A lysine on a strand of the target meets both chains of the starting antibody Fv, with arginines close by and a run of leucines further along the site. The target is a polyhydroxyalkanoic acid system family protein from Candidatus Accumulibacter.

Target sequence: MSEIIIRRRHDKSLAEARTAAEHMAGELQEEFGLDYAWDGNRMRFKRPGVTGELTLDEKEVSLSIRLGLLLFAVKPAIERAAHRYFDENFPV

Starting Fv: VH: EVQLLESGGGLEQPGGSLRLSCVVSGFTFSDLDLNWVRQAPGKGLEWVAIINDDDTFIYHADSVKGRFTISRDDSKNTLFLQMNNLRAEDTAVYYCTTAPFDLDPGELDFWGQGTLVTVSS VL: DIVMTQSPLSLPVSPGEPASISCRSTQSLVFHGILLLDWYLQKPGQSPQLLIYLASNRASGVPDRFSGSGSGTYFTLKISRVEAEDFGVYYCVQSYNYIYTFGQGTKLEIK

A model of the two together, with the target as the first chain:
């Protein structure tokens, strides 16, 4: 099992943070085919062999992506993209 | 031991309805992505629908979309397929399966024995 | 939907002979270097069972006479020496997206 975890504080309103999360989800969908759905303040990502979760509150955003064992070769690409999209949408 | 047991098949008229059930034992049901796959007599396999472990992702094949609904009840360890507006081409053996379309095949390639649905006038 | 086309649809073989089955997809099944194509065997009167995953990996308990290979849209399953327990119907299936699709099946049968 492989896991990518990114956590960051943000200064956006919750509405702005949701919009940024949706933009990031769109980028992940284009590059890796991850579908997303909201469940309250939690966004879930899914495709065959990859699951993920983004959680939002007023102060923080965190992203967790889990890869099936047989997709370990894809991990560096997803991790690099996740960090890039996270930095673009939730800048320090 | 993991077991999947389908039920609810039978004979129905075109336009009718049936509900299939699949009871799962020997594994933590709430951890499973679950599928229906069907096979018409003498024909090949056709995937019908999937529901993920927490109901956030549900997909149906185009051939059944709008007529069939996959659902689950974790308190009963049971997967369902509600089949409305049945057609003759829906005649098949219906399997429930954990088949590892999610790329973790060593743990999750379990199939039921199937339940027969026959749709004829 | 991604359409999977198998060839041949029927393959008569004598025990001890090799067999080869192909599967073609209408789009690439490559996901960042991984081939998202599986093979199943359905023996007479049984439910399907996983044989090969990710184009070339044998499932647990599958003998090494089975091998899989492929490129982005064309995949091959080979049996080096067919044995009595190998007869049945072979299916490829793509797992590139959630609308999973099977090939039509190849019936491996006694010549």
């Amino acid at each position: 099992m492989s896991e990518i975890i990114i956590r960051r504080r943000h200064d956006k309103s919750l509405a702005e943070a949701r919009t940024a999360a949706e933009h990031m989800a769109g980028e992940l969908q284009e590059e890796f085919g991850l579908d997303y759905a909201w469940d309250g303040n939690r966004m879930r990502f899914k495709r065959p062999g990859v699951t993920g979760e983004l959680t939002l509150d007023e102060k923080e955003v965190s992203l967790s992506i889990r890869l099936g064992l047989l997709l370990f070769a894809v991990k560096p690409a997803i991790e690099r993209a996740a960090h890039r999209y996270f930095d673009e949408n939730f800048p320090v | 031991e993991v077991q999947l047991l389908e039920s609810g098949g039978g004979l129905e008229q075109p336009g009718g309805s049936l509900r299939l059930s699949c009871v799962v034992s020997g594994f933590t049901f709430s951890d499973l992505d679950l599928n229906w796959v069907r096979q018409a007599p003498g024909k090949g396999l056709e995937w019908v629908a999937i529901i993920n472990d927490d109901d956030t992702f549900i997909y149906h094949a185009d051939s059944v979309k709008g007529r069939f609904t996959i659902s689950r009840d974790d308190s009963k360890n049971t997967l369902f397929l509600q089949m409305n507006n049945l057609r003759a081409e829906d005649t098949a053996v219906y399997y429930c399966t954990t088949a590892p379309f999610d790329l973790d095949p060593g743990e999750l390639d379990f199939w039921g024995q199937g339940t027969l649905v026959t749709v004829s006038s | 939907d991604i359409v999977m086309t198998q060839s041949p649809l029927s393959l008569p073989v004598s025990p001890g002979e090799p067999a080869s089955i192909s599967c073609r997809s209408t789009q690439s099944l490559v996901f960042h270097g991984i081939l998202l194509l599986d093979w199943y065997l359905q023996k007479p009167g049984q439910s399907p069972q996983l044989l090969i995953y990710l184009a070339s990996n044998r499932a647990s308990g599958v003998p090494d006479r089975f091998s899989g290979s492929g490129s982005g849209t064309y995949f091959t399953l080979k049996i080096s020496r067919v044995e009595a327990e190998d007869f049945g119907v072979y299916y490829c299936v793509q797992s590139y997206n959630y609308i999973y699709t099977f090939g039509q099946g190849t019936k491996l049968e006694i010549k």

All structures and binding effects here come from computation, not experiment. Binder residues carry H: (heavy) or L: (light), target residues have no prefix, and numbering is sequential along each chain. Each step edits the template, the best design so far.

Q: H:Thr56, in CDR-H2, rests against Arg44. Does H:T56I impair binding?

A: No, it improves predicted binding and enters the template. Isoleucine still lies against Arg44, and probably suits the hydrocarbon stem of that side chain better than polar threonine does.

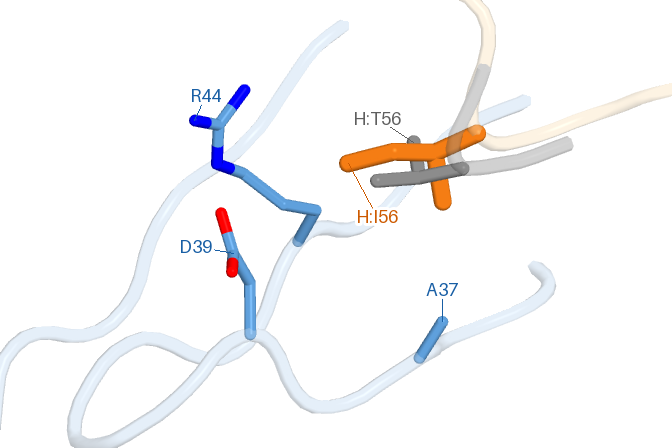
H:T56I beside Ala37, Asp39 and Arg44, with the old side chain gray, the new one orange and target residues blue. Here and below, any dashes link polar atoms that lie close in one sampled model; the discussion ignores those that don't recur across predictions.

Q: H:Phe57 covers Asp35 to Ala37 and Arg44 to Lys46, while H:Pro100 grazes Leu70 and H:Asp104 grazes Leu69. Do H:F57I, H:P100K and H:D104E together make a stronger binder or a weaker one?

A: Neither; predicted binding is equivalent, so the template stays. H:Ile57 reaches only Lys46, while H:Lys100 settles against Leu70 and H:Glu104 against Leu69. Gains at the leucines may offset the lost ring.

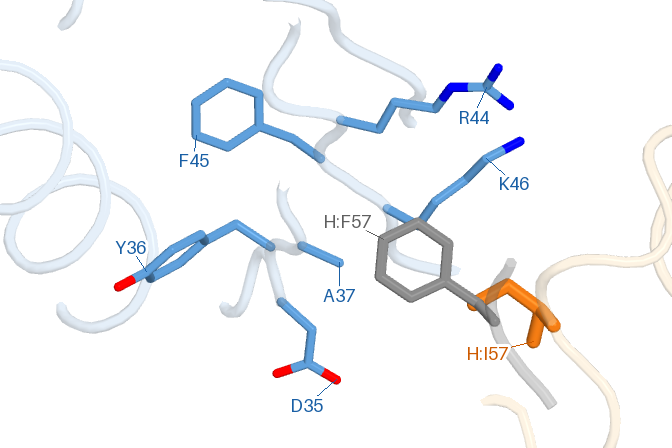
H:F57I with Asp35, Tyr36, Ala37, Arg44, Phe45 and Lys46.

Q: H:Thr28, in CDR-H1, has no lasting contact with the target. Before I order H:T28N, does it hurt binding?

A: No, it is predicted to be essentially neutral, and is not kept. Asparagine also stays out of the interface.

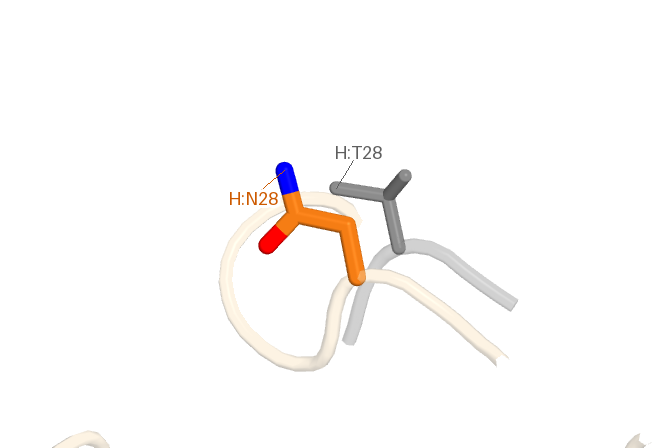
H:T28N, with no target residue near enough to draw.

Q: H:Asp102, in CDR-H3, has no stable partner on the target. Does H:D102F impair binding?

A: No, modelled binding improves, and the template takes the edit. Phenylalanine meets Pro48, Gly49, Leu70 and Leu71, and its backbone hydrogen-bonds to those of Leu69 and Leu70. Neighbouring H:Phe101 gives up Pro48, Gly49 and Leu70. This nonpolar patch likely welcomes a ring more than a carboxylate.

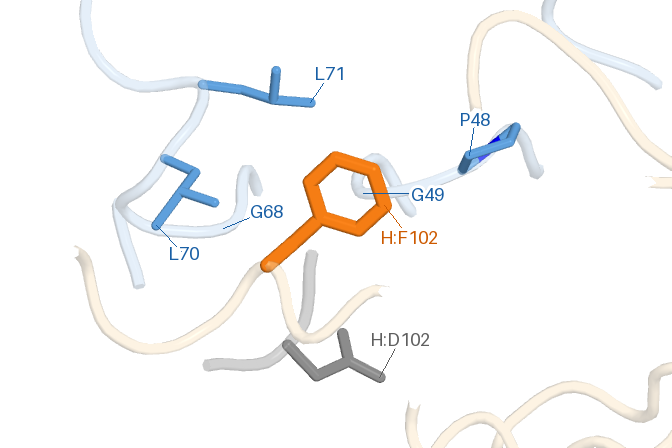
H:D102F with Pro48, Gly49, Gly68, Leu70 and Leu71.

Q: L:His32 hydrogen-bonds to the Glu31 backbone and touches Phe32 and Val74. L:Leu36 brushes Arg47 and Leu71, and the L:Tyr96 backbone hydrogen-bonds to Arg47. With L:H32F, L:L36Q and L:Y96W, is the binder stronger or weaker?

A: Stronger, by prediction, and all three are carried forward. L:Phe32 loses the Glu31 bond but extends from the target's Phe32 and Val74 to Ala77, Ile78 and Ala81. L:Gln36 hydrogen-bonds to Arg47, while L:Trp96 keeps the backbone bond and adds Phe32 and Gly33. Elsewhere, H:Asp53 gains a salt bridge to Lys46 and H:Phe102 loses its backbone bond to Leu70. Covering more nonpolar helix surface plausibly helps, but this step isolates no single edit.

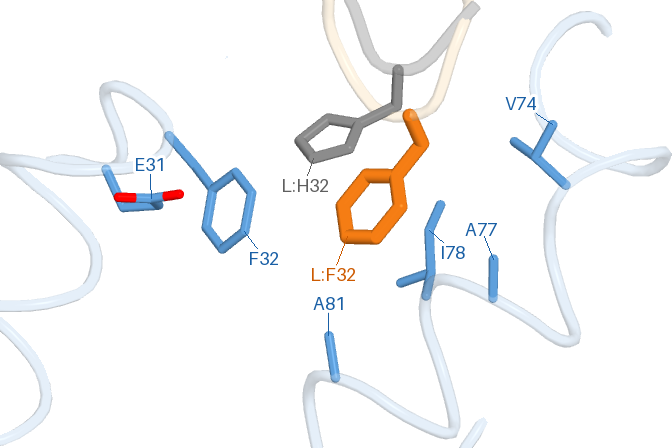
L:H32F with the target's Glu31, Phe32, Val74, Ala77, Ile78 and Ala81.

Q: H:Pro105, in CDR-H3, leans on Leu70. Before H:P105T goes on the order sheet, does it hurt?

A: No, the computed effect is about nil, and proline stays. Threonine only skims Leu69 and H:Phe102 leaves Pro48, but H:Leu103 gains contact with Leu71 and a backbone bond to Leu69, perhaps compensating.

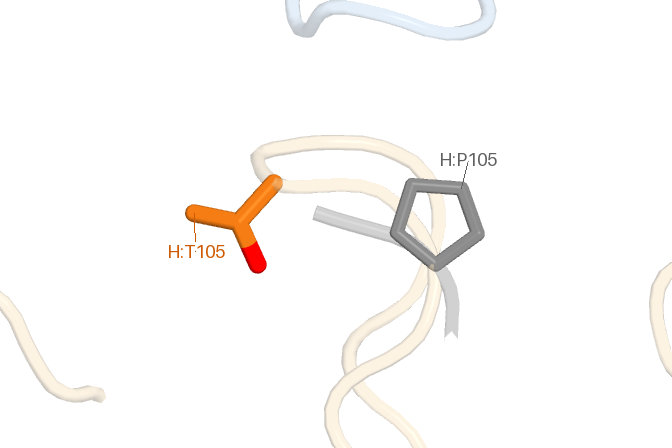
H:P105T, with the old binder overlaid on the new pose and no target residue close enough to draw.

Q: H:Asn52, in CDR-H2, lies against Lys46. Does H:N52T impair binding?

A: No; predicted binding is left intact, and the template is unchanged. Threonine still touches Lys46. H:Asp54 loses its salt bridge to Arg44 and H:Phe57 also leaves that arginine; the contacts do not explain why this costs so little.

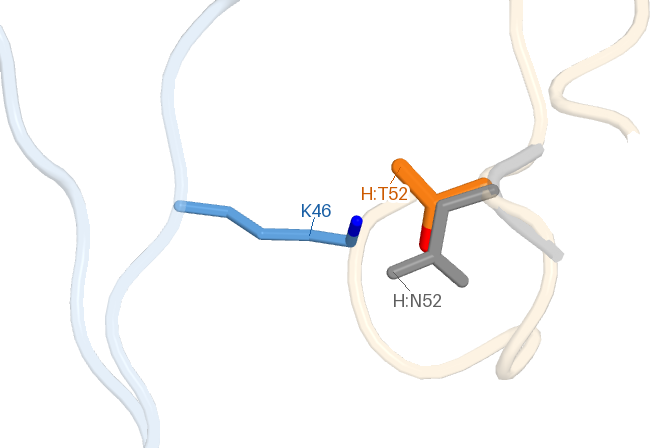
H:N52T beside Lys46.

Q: L:Ser95, in CDR-L3, just reaches Pro48. Which describes L:S95E, stronger or weaker?

A: Neither; it is expected to bind equivalently and is set aside. Glutamate stays just as marginal, which may explain the tolerance, although L:Ile34 loses touch with Val74.

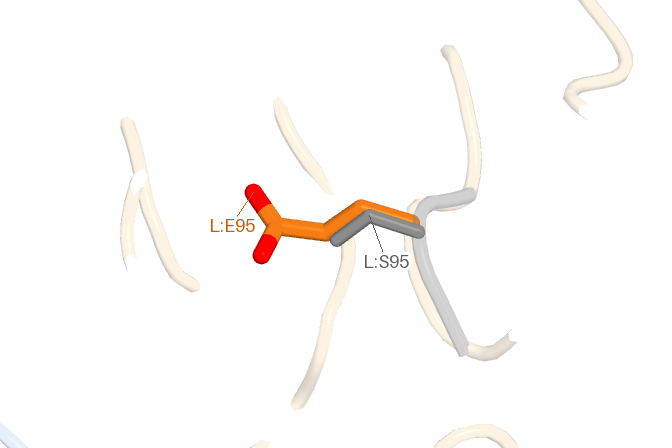
L:S95E, with no target residue within drawing range.

Q: H:Tyr59, in CDR-H2, presses against Asp35 and hydrogen-bonds to it. If I order H:Y59H, will binding suffer?

A: No, it is modelled as essentially neutral, and tyrosine stays. Histidine gives up the packing but retains the hydrogen bond, possibly the more useful part. H:Leu103 also gains a backbone bond to Leu69.

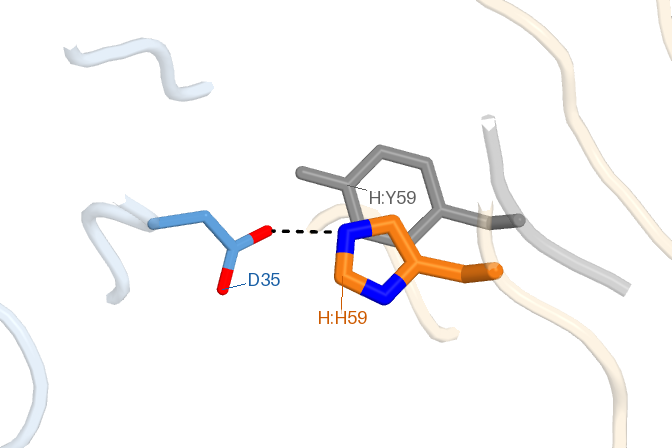
H:Y59H beside Asp35.

Q: H:Leu103, in CDR-H3, makes glancing contact with Leu69. Does H:L103K impair binding?

A: No; computed binding holds level, and the edit is dropped. Lysine bonds to Leu69 backbone to backbone, an interaction that needs no particular side chain.

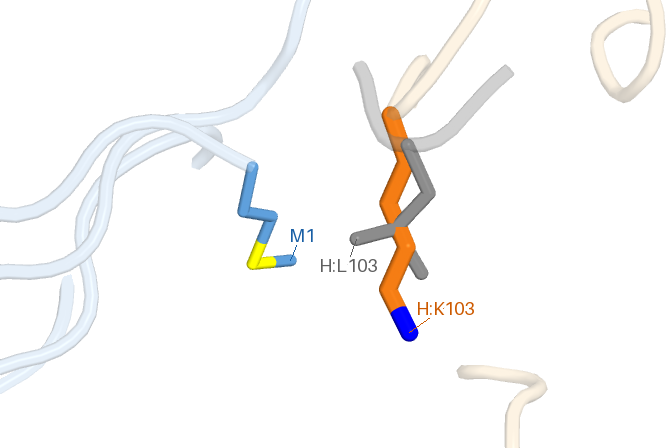
H:L103K with the target's Met1.

Q: H:Asn52 touches Lys46, and H:Phe102 covers Pro48, Gly49 and Leu71. L:Phe31, in CDR-L1, nestles among the target's Phe32, Arg47, Val50, Leu71 and Ile78. Do H:N52K, H:F102A and L:F31L give a stronger binder or a weaker one?

A: A far weaker one in the prediction, so the template stands. H:Lys52 hardly reaches Lys46, H:Ala102 merely grazes Leu70, and L:Leu31 keeps only Phe32 and Arg47. L:Gln36 also loses its bond to Arg47. Removing the rings and placing a positive charge near Lys46 could both contribute.

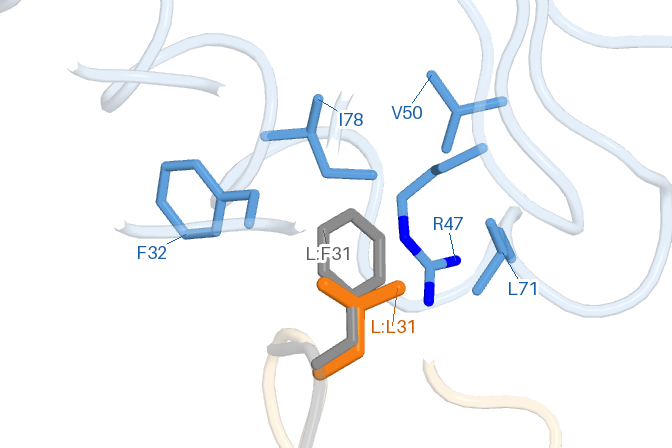
L:F31L with the target's Phe32, Arg47, Val50, Leu71 and Ile78.

Q: H:Leu103 still only brushes Leu69. Before I order H:L103F, does it hurt binding?

A: No, it is predicted to be neutral, and leucine remains. The ring lies against Gly49 and Gly68, perhaps too shallow a contact to matter.

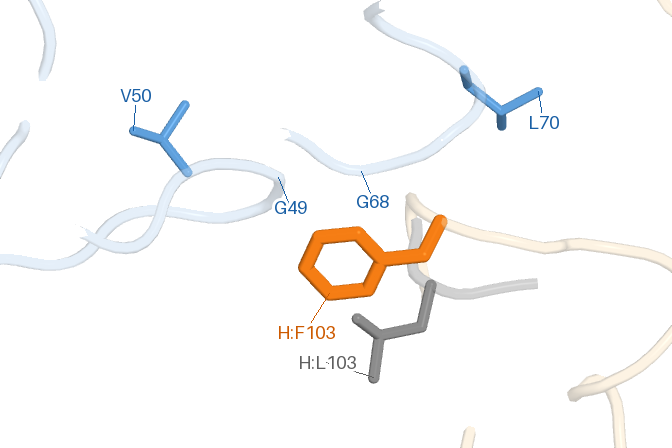
H:L103F with Gly49, Val50, Gly68 and Leu70.

Q: Back at H:Asn52, which touches Lys46, does H:N52I impair binding?

A: No; modelled binding is about the same, and asparagine is retained. Isoleucine, like threonine, maintains the contact, suggesting that the amide is dispensable.

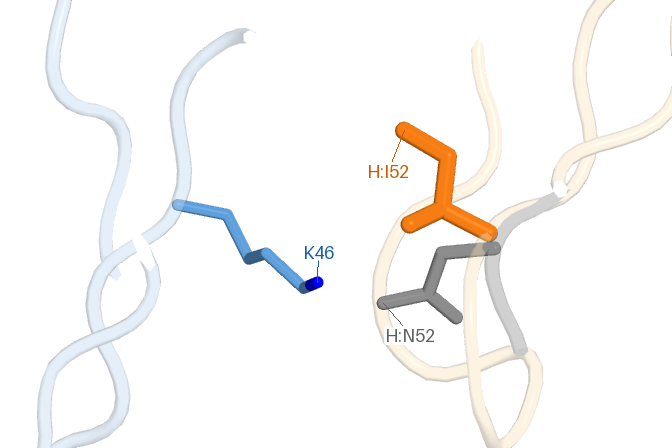
H:N52I beside Lys46.

Q: H:Pro105 and L:Leu54 both touch Leu70, while L:Phe31 sits among the target's Phe32, Arg47, Val50, Leu71 and Ile78. Is the variant with H:P105Y, L:F31S and L:L54V stronger or weaker?

A: Much weaker, as computed, and it is discarded. H:Tyr105 finds no stable contact, while L:Val54 holds Leu70. L:Ser31 hydrogen-bonds to Arg47 and the target's Phe32 backbone, and neighbouring L:Phe32 shifts toward Arg47, leaving Val74, Ala77 and Ala81. The new bonds probably cannot replace a buried ring, though the other edits may share the blame.

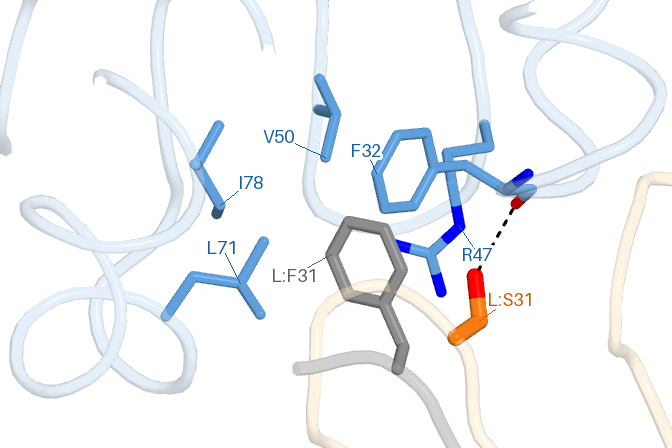
L:F31S with the target's Phe32, Arg47, Val50, Leu71 and Ile78.

Q: H:Phe101 touches Leu70 in this template, and H:Phe102 covers Pro48, Gly49 and Leu71. L:Phe32 spans the target's Phe32, Val74, Ala77, Ile78 and Ala81. Do H:F101G, H:F102Y and L:F32Y impair binding?

A: Yes, predicted binding is impaired, and none is kept. H:Gly101 loses hold of the target, H:Tyr102 touches only Leu70, and L:Tyr32 loses Ala81. Hydroxyls may fit these nonpolar patches poorly, and glycine may loosen the loop; the step cannot separate these effects.

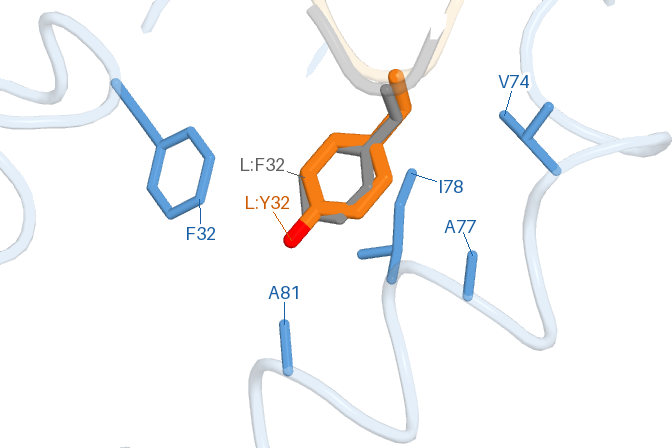
L:F32Y with the target's Phe32, Val74, Ala77, Ile78 and Ala81.

The best design carries H:T56I, H:D102F, L:H32F, L:L36Q and L:Y96W. It is predicted to bind far better than the start, with a confidently modelled interface.

Final Fv: VH: EVQLLESGGGLEQPGGSLRLSCVVSGFTFSDLDLNWVRQAPGKGLEWVAIINDDDIFIYHADSVKGRFTISRDDSKNTLFLQMNNLRAEDTAVYYCTTAPFFLDPGELDFWGQGTLVTVSS VL: DIVMTQSPLSLPVSPGEPASISCRSTQSLVFFGILQLDWYLQKPGQSPQLLIYLASNRASGVPDRFSGSGSGTYFTLKISRVEAEDFGVYYCVQSWNYIYTFGQGTKLEIK

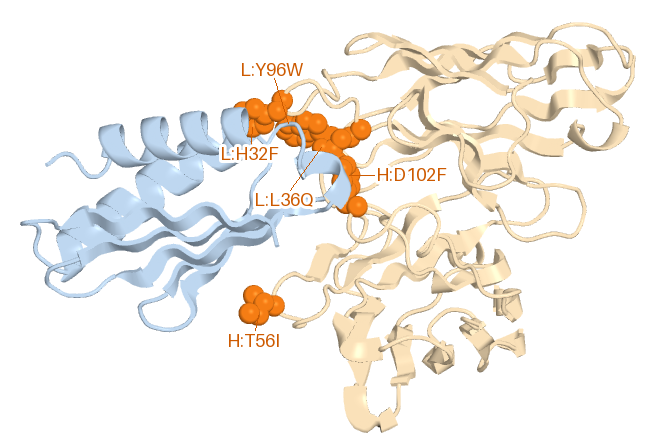
The final complex, with the target pale blue, the binder pale orange and side chains that differ from the start as orange spheres.

The predictions favor phenylalanines against this target's nonpolar surface: H:Phe102 at Pro48, Gly49 and Leu71, and L:Phe31 and L:Phe32 around the target's Phe32 and Ile78. Of these, only H:Phe102 is supported by a single edit. They also favor isoleucine over threonine at H:56, beside Arg44. The favored design meets Lys46 with acidic H:Asp33 and H:Asp53, Arg44 with H:Asp54, and Arg47 with hydrogen bonds from L:Gln36 and the L:Trp96 backbone, while H:Phe57 covers the strands.

Positions H:28, H:52, H:59, H:103, H:105 and L:95 accept the single edits tried without predicted gain. Judging from combined edits, the predictions argue against shrinking L:Phe31 or H:Phe102, and against removing the H:Phe101 ring while adding hydroxyls at H:102 and L:32.